# Editing a nanobody against the copper binding protein CusF

Target, CusF from Alphaproteobacteria: MKKILPAILLAIATAGASQPAFAHGATQPKHGGIVSMSGETLFELVNAPTGIQLFVVDDDEPVVATAMTAKLSLDAGGKTQNIMLKPAAGNRFDGPVLKLKPGAKLGVLVIDKTSQAHLGTTFIIK

Starting nanobody, numbered sequentially along the chain: QVQLVESGGGLVQAGGSLRLSCAASGSISSFIVMGWYRQAPGKQRELVAAIFNTGVILYADSVKGRFTLSRDNAKNTVYLQMNSLKPEDTAVYYCNVGRRSDYWGQGTQVTVSS

Backbone model:
């Protein structure tokens, strides 16, 4: 139905920031990042000066980052970089500083260590 | 509902190659990510490779450079080309969509002999 528009921090450098937000289905970033909704799972990606940050909320409940593994695949300029994210406080996972240029594609895969639940999404940097 | 069927396993000598197939009965575009997993005796299932609906691919470090994941949207099939196989690649290989883990089928056995 409604797509989560990631024209927040990274799209400020582009003309795409004025995307319409819709009623109750629209999800605002909580950490100033770009948001992607996959089924009932909300992913927020923040490209902070200290490194990439991923926040995950599943079925309206923040995940416990230490109970999960999180991997990120960055495809930019025809080169693929795989990054293991480190669990941090709460529902945050931390990664290295990345140069996210327009057109870069990110795949995110988060796996619950106990239940083997697989949560995934994609981001395309604008 | 999409049903996934794995095939292409078998016995191969170390250094050899196999191509696994994951055939879907419906459109694979309804899944954001599809992945191959493997389980060796006495081990937990581990991710081998995943392909996202954008074409981005993630490989486990242990297989990077040796395995290649691809998809054929016309056939609703995902392929895992496994080259330079090692005895430690011996496992049952499963295809899964990554949304829910309770649909692990029978898988396809890969056995790499030295």

All structures and binding outcomes here are computed rather than measured.

## V33S/F52W

The V33S/F52W variant gets a predicted verdict of strongly detrimental. In the starting design, our first template, Phe52 in CDR2 rests on target Gly107, Val108 and Thr122, while Val33 in CDR1 grazes target Leu109 and Gly120. The variant cannot be placed reliably on CusF. Tryptophan may be too bulky or serine too polar, but their effects cannot be separated.

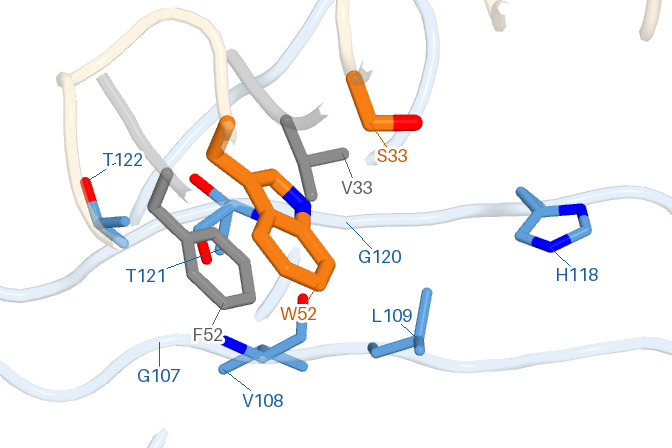
F52W and V33S near target Gly107, Val108, Leu109 and Thr122, with old side chains gray, new ones orange and target residues blue. Dashes in these pictures mark polar contacts in a single prediction; the text goes by what most predictions agree on, which may be fewer bonds.

## Y59G

From what the model says, Y59G likely has little effect on binding, so the template stays. Tyr59 in CDR2 hydrogen bonds to target Asn82 through its backbone, and glycine keeps that bond, which suggests the ring is dispensable. Next door, binder Leu58 gains contact with target Asn82 and Leu109.

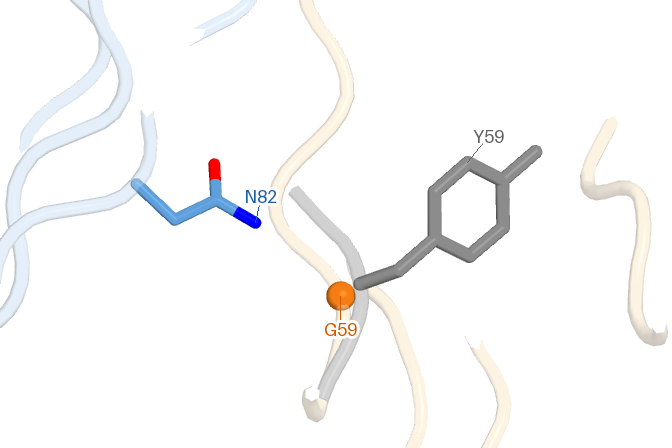
Y59G beside target Asn82, with the old binder laid onto the new pose.

## V56I

The bottom line on V56I is that predicted binding is about the same, and valine stays. Val56 in CDR2 lies against target Ser73 and Lys105, whereas isoleucine meets Lys105 and Leu106. Although binder Asn96 also gains contact with target His118, the extra carbon seems mainly to trade one neighbor for another.

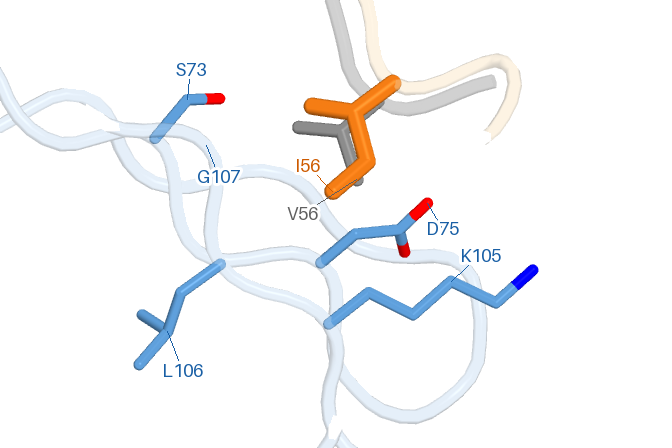
V56I among target Ser73, Lys105 and Leu106.

## N96H

Applied to this binder, N96H is predicted to be highly detrimental to binding, and it is dropped. Asn96 in CDR3 only brushes target His118, yet with histidine no dependable complex emerges. A light contact does not guarantee spare room, and the larger ring may crowd this spot.

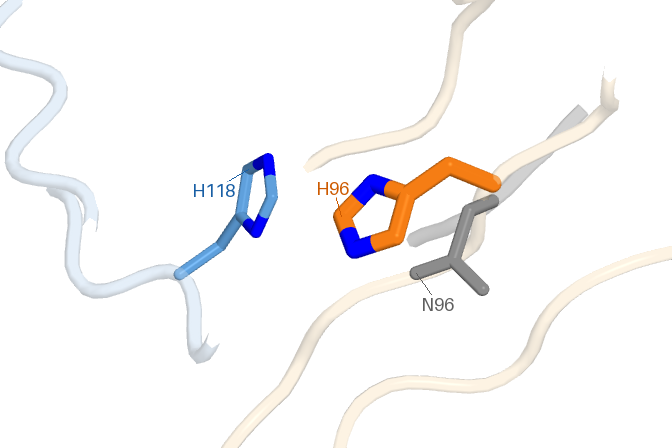
N96H beside target His118.

## T54I/V56T/D102L

With T54I/V56T/D102L in place, the nanobody is expected to bind better, and this variant becomes the template. In CDR2, Thr54 touches target Thr122 and makes a backbone hydrogen bond to target Lys105. Ile54 gives up the bond and nestles against both residues. Thr56, shaped like valine but carrying a hydroxyl, loses the Lys105 contact and adds a hydrogen bond to target Ser73.

Position 102 in CDR3 has no stable contact before or after. Elsewhere, binder Leu58 gains target Asn82 and Leu109, and binder Asn96 gains target His118. The contacts point toward CDR2, but no single edit can take the credit.

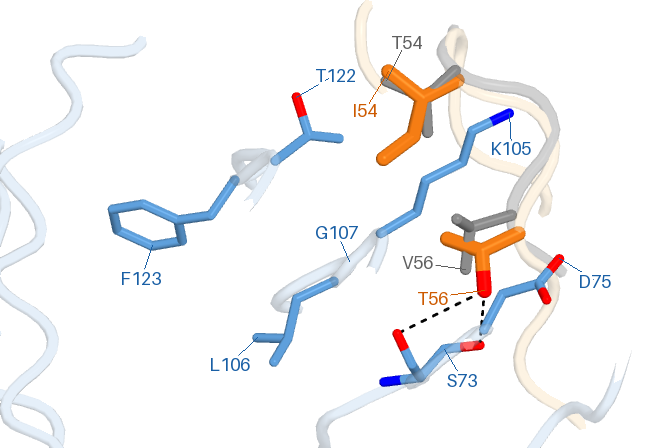
V56T and T54I near target Ser73, Lys105 and Thr122.

## I54F

For the I54F variant, the computed verdict is detrimental, so isoleucine stays. Phenylalanine keeps the contact with target Thr122 but loses Lys105, and binder Leu58 lets go of target Asn82 and Leu109. The ring may push CDR2 out of position, a cost that a new contact between framework Trp104 and target Gln116 apparently does not repay.

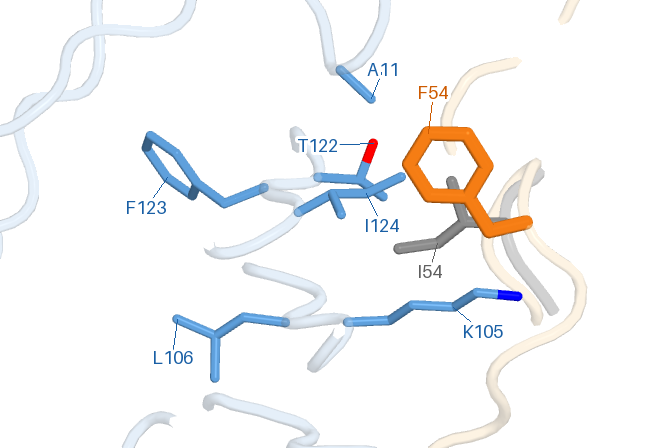
I54F near target Lys105, Leu106 and Thr122.

## L58P/S101G

According to the model, L58P/S101G likely diminishes binding greatly, and neither edit is kept. Binder Leu58 spans target Lys71, Ser73, Asn82 and Leu109, while Ser101 in CDR3 just reaches target Ala117. The variant finds no convincing placement. Proline is a reasonable suspect, since it removes leucine's reach and constrains the backbone, though glycine may also loosen CDR3.

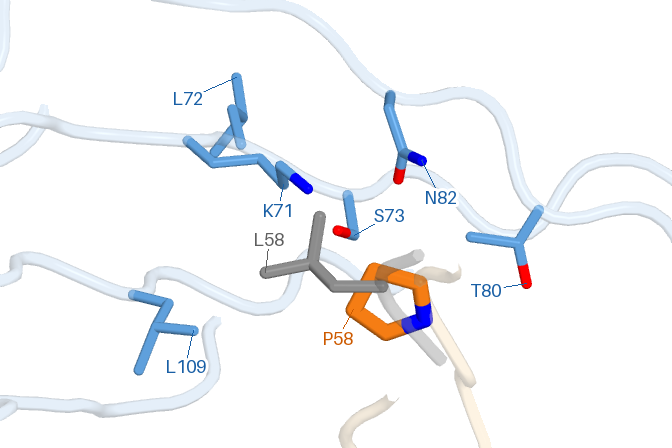
L58P among target Lys71, Ser73, Asn82 and Leu109.

## M34L/S101Y

The upshot of M34L/S101Y is improved predicted binding, and both edits enter the template. Position 34 in CDR1 has no lasting target contact as either residue, and Tyr101 loses serine's faint touch on target Ala117. Binder Asn96 even loses its hydrogen bond and packing with target His118. The contacts do not explain this gain.

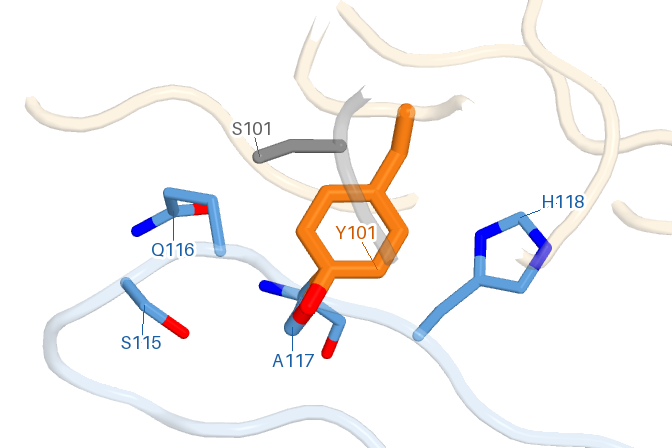
S101Y near target Gln116, Ala117 and His118.

## N53F/I57L/G98A

On this template, N53F/I57L/G98A is predicted to harm binding severely and is set aside. Beforehand, binder Asn53 skims target Thr122, and the backbones of binder Ile57 and Gly98 hydrogen bond to target Ser73 and His118, respectively. Afterward there is no trustworthy pose, so the contacts cannot show which edit is responsible.

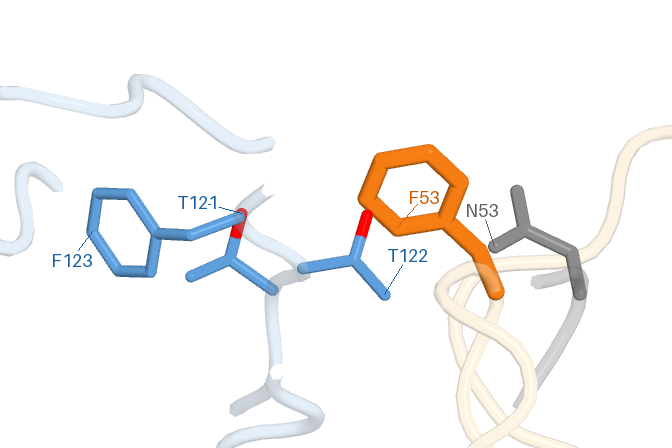
N53F near target Thr121, Thr122 and Phe123, with the variant laid onto the earlier design's pose.

## I57L/Y101L

Carrying I57L/Y101L, the modelled nanobody plausibly binds about the same, and the template is unchanged. Leu57 keeps isoleucine's backbone hydrogen bond to target Ser73 and adds one to target Asn82, while position 101 still has no steady partner. Backbone bonds often tolerate a similar side chain. This result also makes I57L a less likely cause of the previous loss.

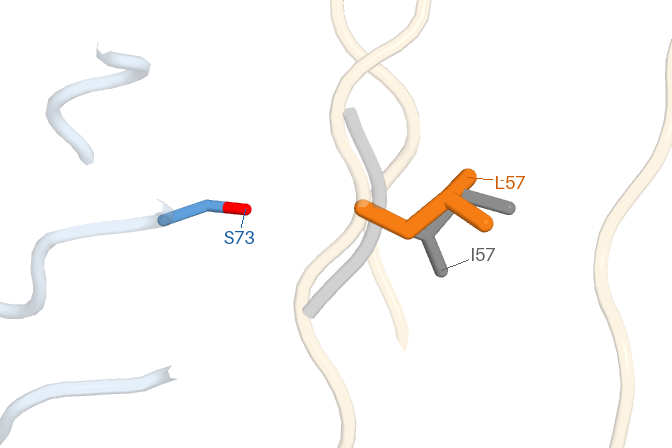
I57L beside target Ser73.

## T56S/Y101D

The T56S/Y101D variant is computed to be detrimental and is not kept. Thr56 sits against target Ser73, whereas serine, a methyl group smaller, only grazes target Ser73, Asp75 and Gly107. Asp101, like tyrosine, makes no stable contact.

Binder Tyr37 and Gly98 lose their hydrogen bonds to target His118, and binder Val33 loses target Leu109. In return, binder Ile57 bonds to target Asn82 and binder Trp104 meets His118. Looser packing at 56 or the new charge in CDR3 could be responsible.

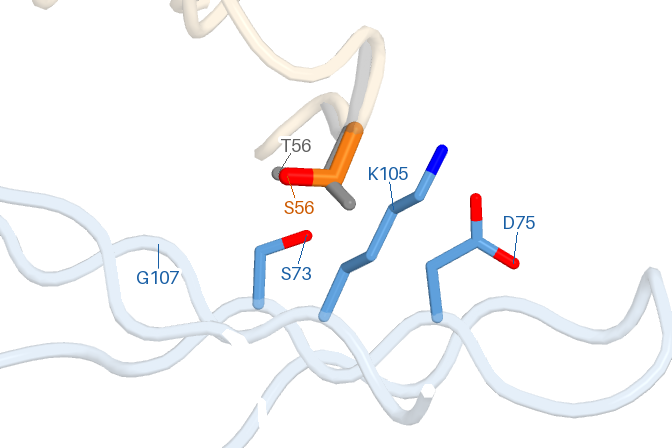
T56S among target Ser73, Asp75, Lys105 and Gly107.

## L58E/Y101W

The model indicates that L58E/Y101W likely weakens binding sharply, so the template stands. No reliable complex is found. Tyr101 has no firm contact to lose, but Leu58 covers target Lys71, Ser73, Asn82 and Leu109. Burying a carboxylate beside Leu109 is probably costly even with a lysine nearby, although tryptophan may contribute too.

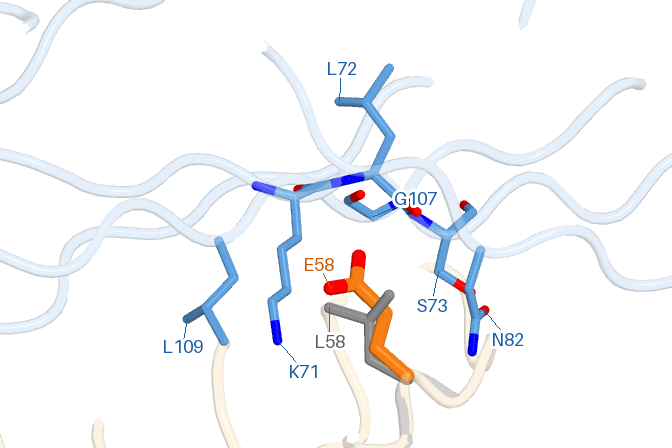
L58E near target Lys71, Ser73, Asn82 and Leu109, with the variant laid onto the earlier design's pose.

## F52P/I54V/Y59G

F52P/I54V/Y59G comes down to much poorer predicted binding and is discarded. In the template, Phe52 covers target Ser73, Gly107, Val108 and Thr122, Ile54 meets target Lys105 and Thr122, and Tyr59 brushes target Asn82. The variant has no credible pose. Since Y59G alone is neutral in the starting design, suspicion falls on the other edits, especially the exchange of a broad aromatic ring for proline.

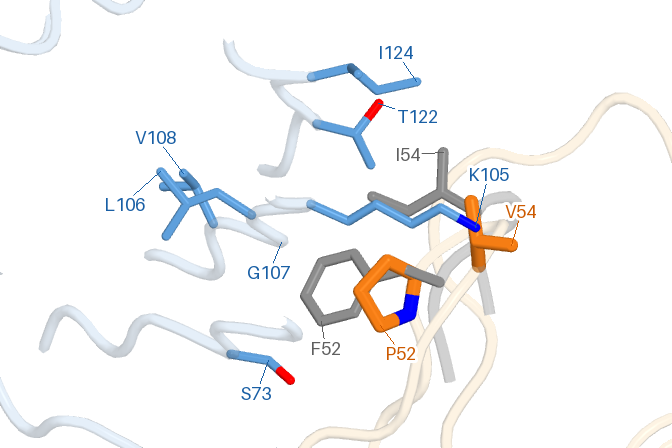
F52P and I54V near target Lys105, Gly107, Val108 and Thr122, with the variant laid onto the earlier design's pose.

## N96R/Y101I

Applied here, N96R/Y101I is predicted to be detrimental to binding and is left behind. Arg96 loses asparagine's light touch on target His118, while Ile101, unlike tyrosine, settles against that residue. Binder Ile57 gains a backbone bond to target Asn82, and binder Val33 loses target Leu109. Together with N96H, this suggests that position 96 disfavors larger side chains, though arginine is not tested alone.

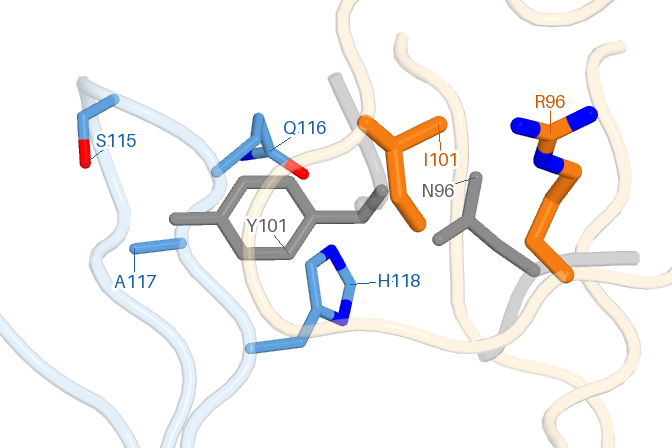
Y101I and N96R near target Gln116, Ala117 and His118.

## I54T/T56V/L58I

With I54T/T56V/L58I in place, the nanobody is expected to bind worse, and the template holds. Positions 54 and 56 revert to their starting residues: Thr54 keeps target Thr122 but loses Lys105, which Val56 picks up alongside target Ser73. Ile58 retains leucine's contacts except target Asn82. The loss fits a benefit from Ile54 and Thr56, but the altered branching at 58 may matter as well.

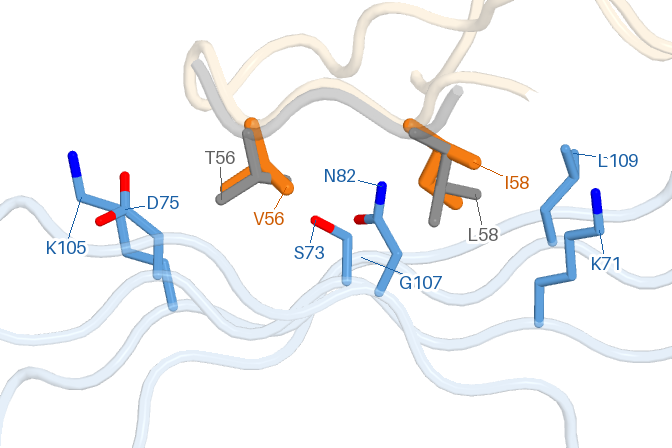
L58I and T56V among target Lys71, Ser73, Asn82, Lys105 and Leu109.

## A50V

The predicted verdict on A50V is detrimental, so alanine stays. Either residue at this CDR2 position makes only glancing contact with target Leu109. Binder Arg100 and Trp104 actually gain contacts, with target Leu119 and His118 respectively, so the contacts leave the loss unexplained.

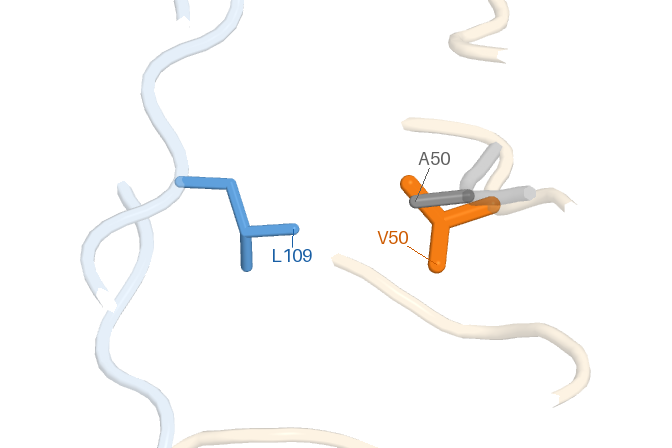
A50V beside target Leu109.

## G98L

From what the model says, G98L likely enhances binding greatly, and it joins the template. Gly98 in CDR3 offers only a backbone hydrogen bond to target His118. Leucine replaces that bond with side-chain packing against target His118 and Leu119, probably burying nonpolar surface that glycine cannot cover.

The wider interface adjusts too. Binder Ile32, Tyr37 and Phe52 gain target Gly120, Ile111 and Leu109, respectively, while binder Val33 and Leu47 lose target Leu109 and Ile111. The earlier loss involving G98A evidently does not mean that glycine is required, which shows why a position in a losing combination can deserve its own test.

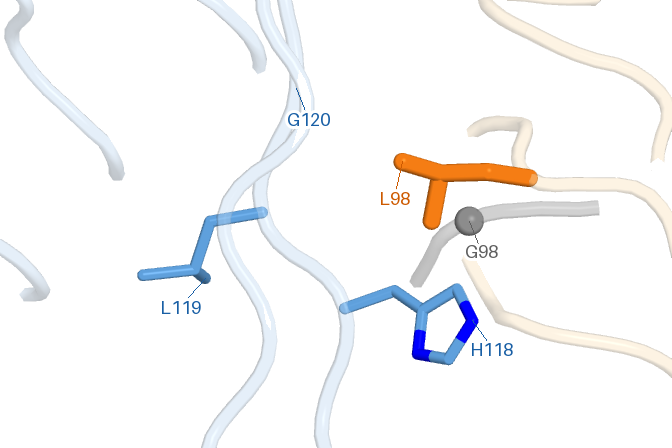
G98L beside target His118, Leu119 and Gly120.

## T56Q

The bottom line on T56Q is far poorer predicted binding, and threonine stays. Glutamine keeps the packing against target Ser73, Asp75 and Lys105 and adds hydrogen bonds to the backbones of Ser73 and Lys105. However, binder Ile57 and Tyr59 lose their backbone bonds to target Ser73 and Asn82, respectively. The longer side chain may make its own bonds by displacing the neighboring stretch of CDR2.

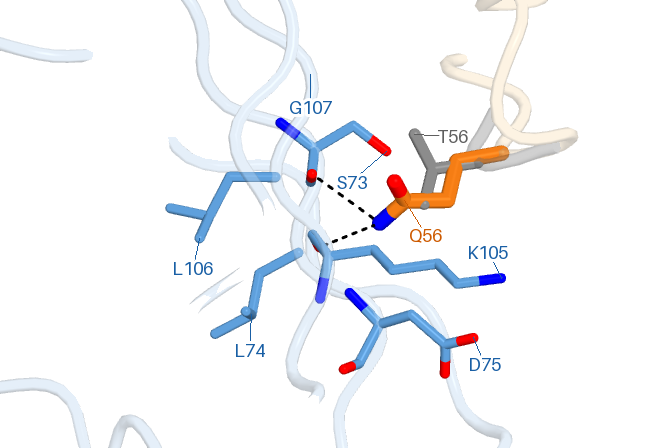
T56Q among target Ser73, Asp75 and Lys105.

## What CusF wants from a binder

The best design carries M34L/T54I/V56T/G98L/S101Y/D102L and is predicted to bind far better than the start, with a confidently modelled interface.

Final sequence: QVQLVESGGGLVQAGGSLRLSCAASGSISSFIVLGWYRQAPGKQRELVAAIFNIGTILYADSVKGRFTLSRDNAKNTVYLQMNSLKPEDTAVYYCNVLRRYLYWGQGTQVTVSS

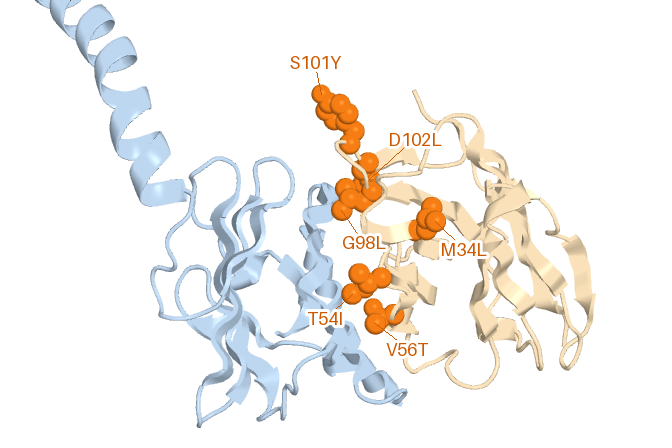
The whole final complex, with CusF pale blue, the nanobody pale orange and side chains that differ from the start as orange spheres.

The predictions favor a CDR2 that fits closely against CusF's strands. That means phenylalanine at 52 over target Gly107, Val108 and Leu109, isoleucine at 54 between target Lys105 and Thr122, a compact branched residue such as threonine at 56 beside target Ser73, and leucine at 58 reaching target Asn82 and Leu109. Binder positions 57 and 59 contribute backbone hydrogen bonds and tolerate some side-chain change.

They also favor enclosing target His118 with binder Tyr37, Asn96, Leu98, Leu102 and Trp104. Nonpolar leucine at 98, which also reaches target Leu119, is the only gain traced to a single edit. Binder Ile32 and Leu47 add further packing, while Leu34 and Tyr101 are favored as a pair without a clear structural reason.

The predictions argue against extra bulk at binder positions 50 and 96, an aromatic ring at 54 and a long polar side chain at 56. Less certainly, because those edits come in combinations, they disfavor replacing Phe52 or putting proline or a negative charge at 58. New contacts appear worthwhile only when the existing packing and CDR2 backbone bonds largely survive.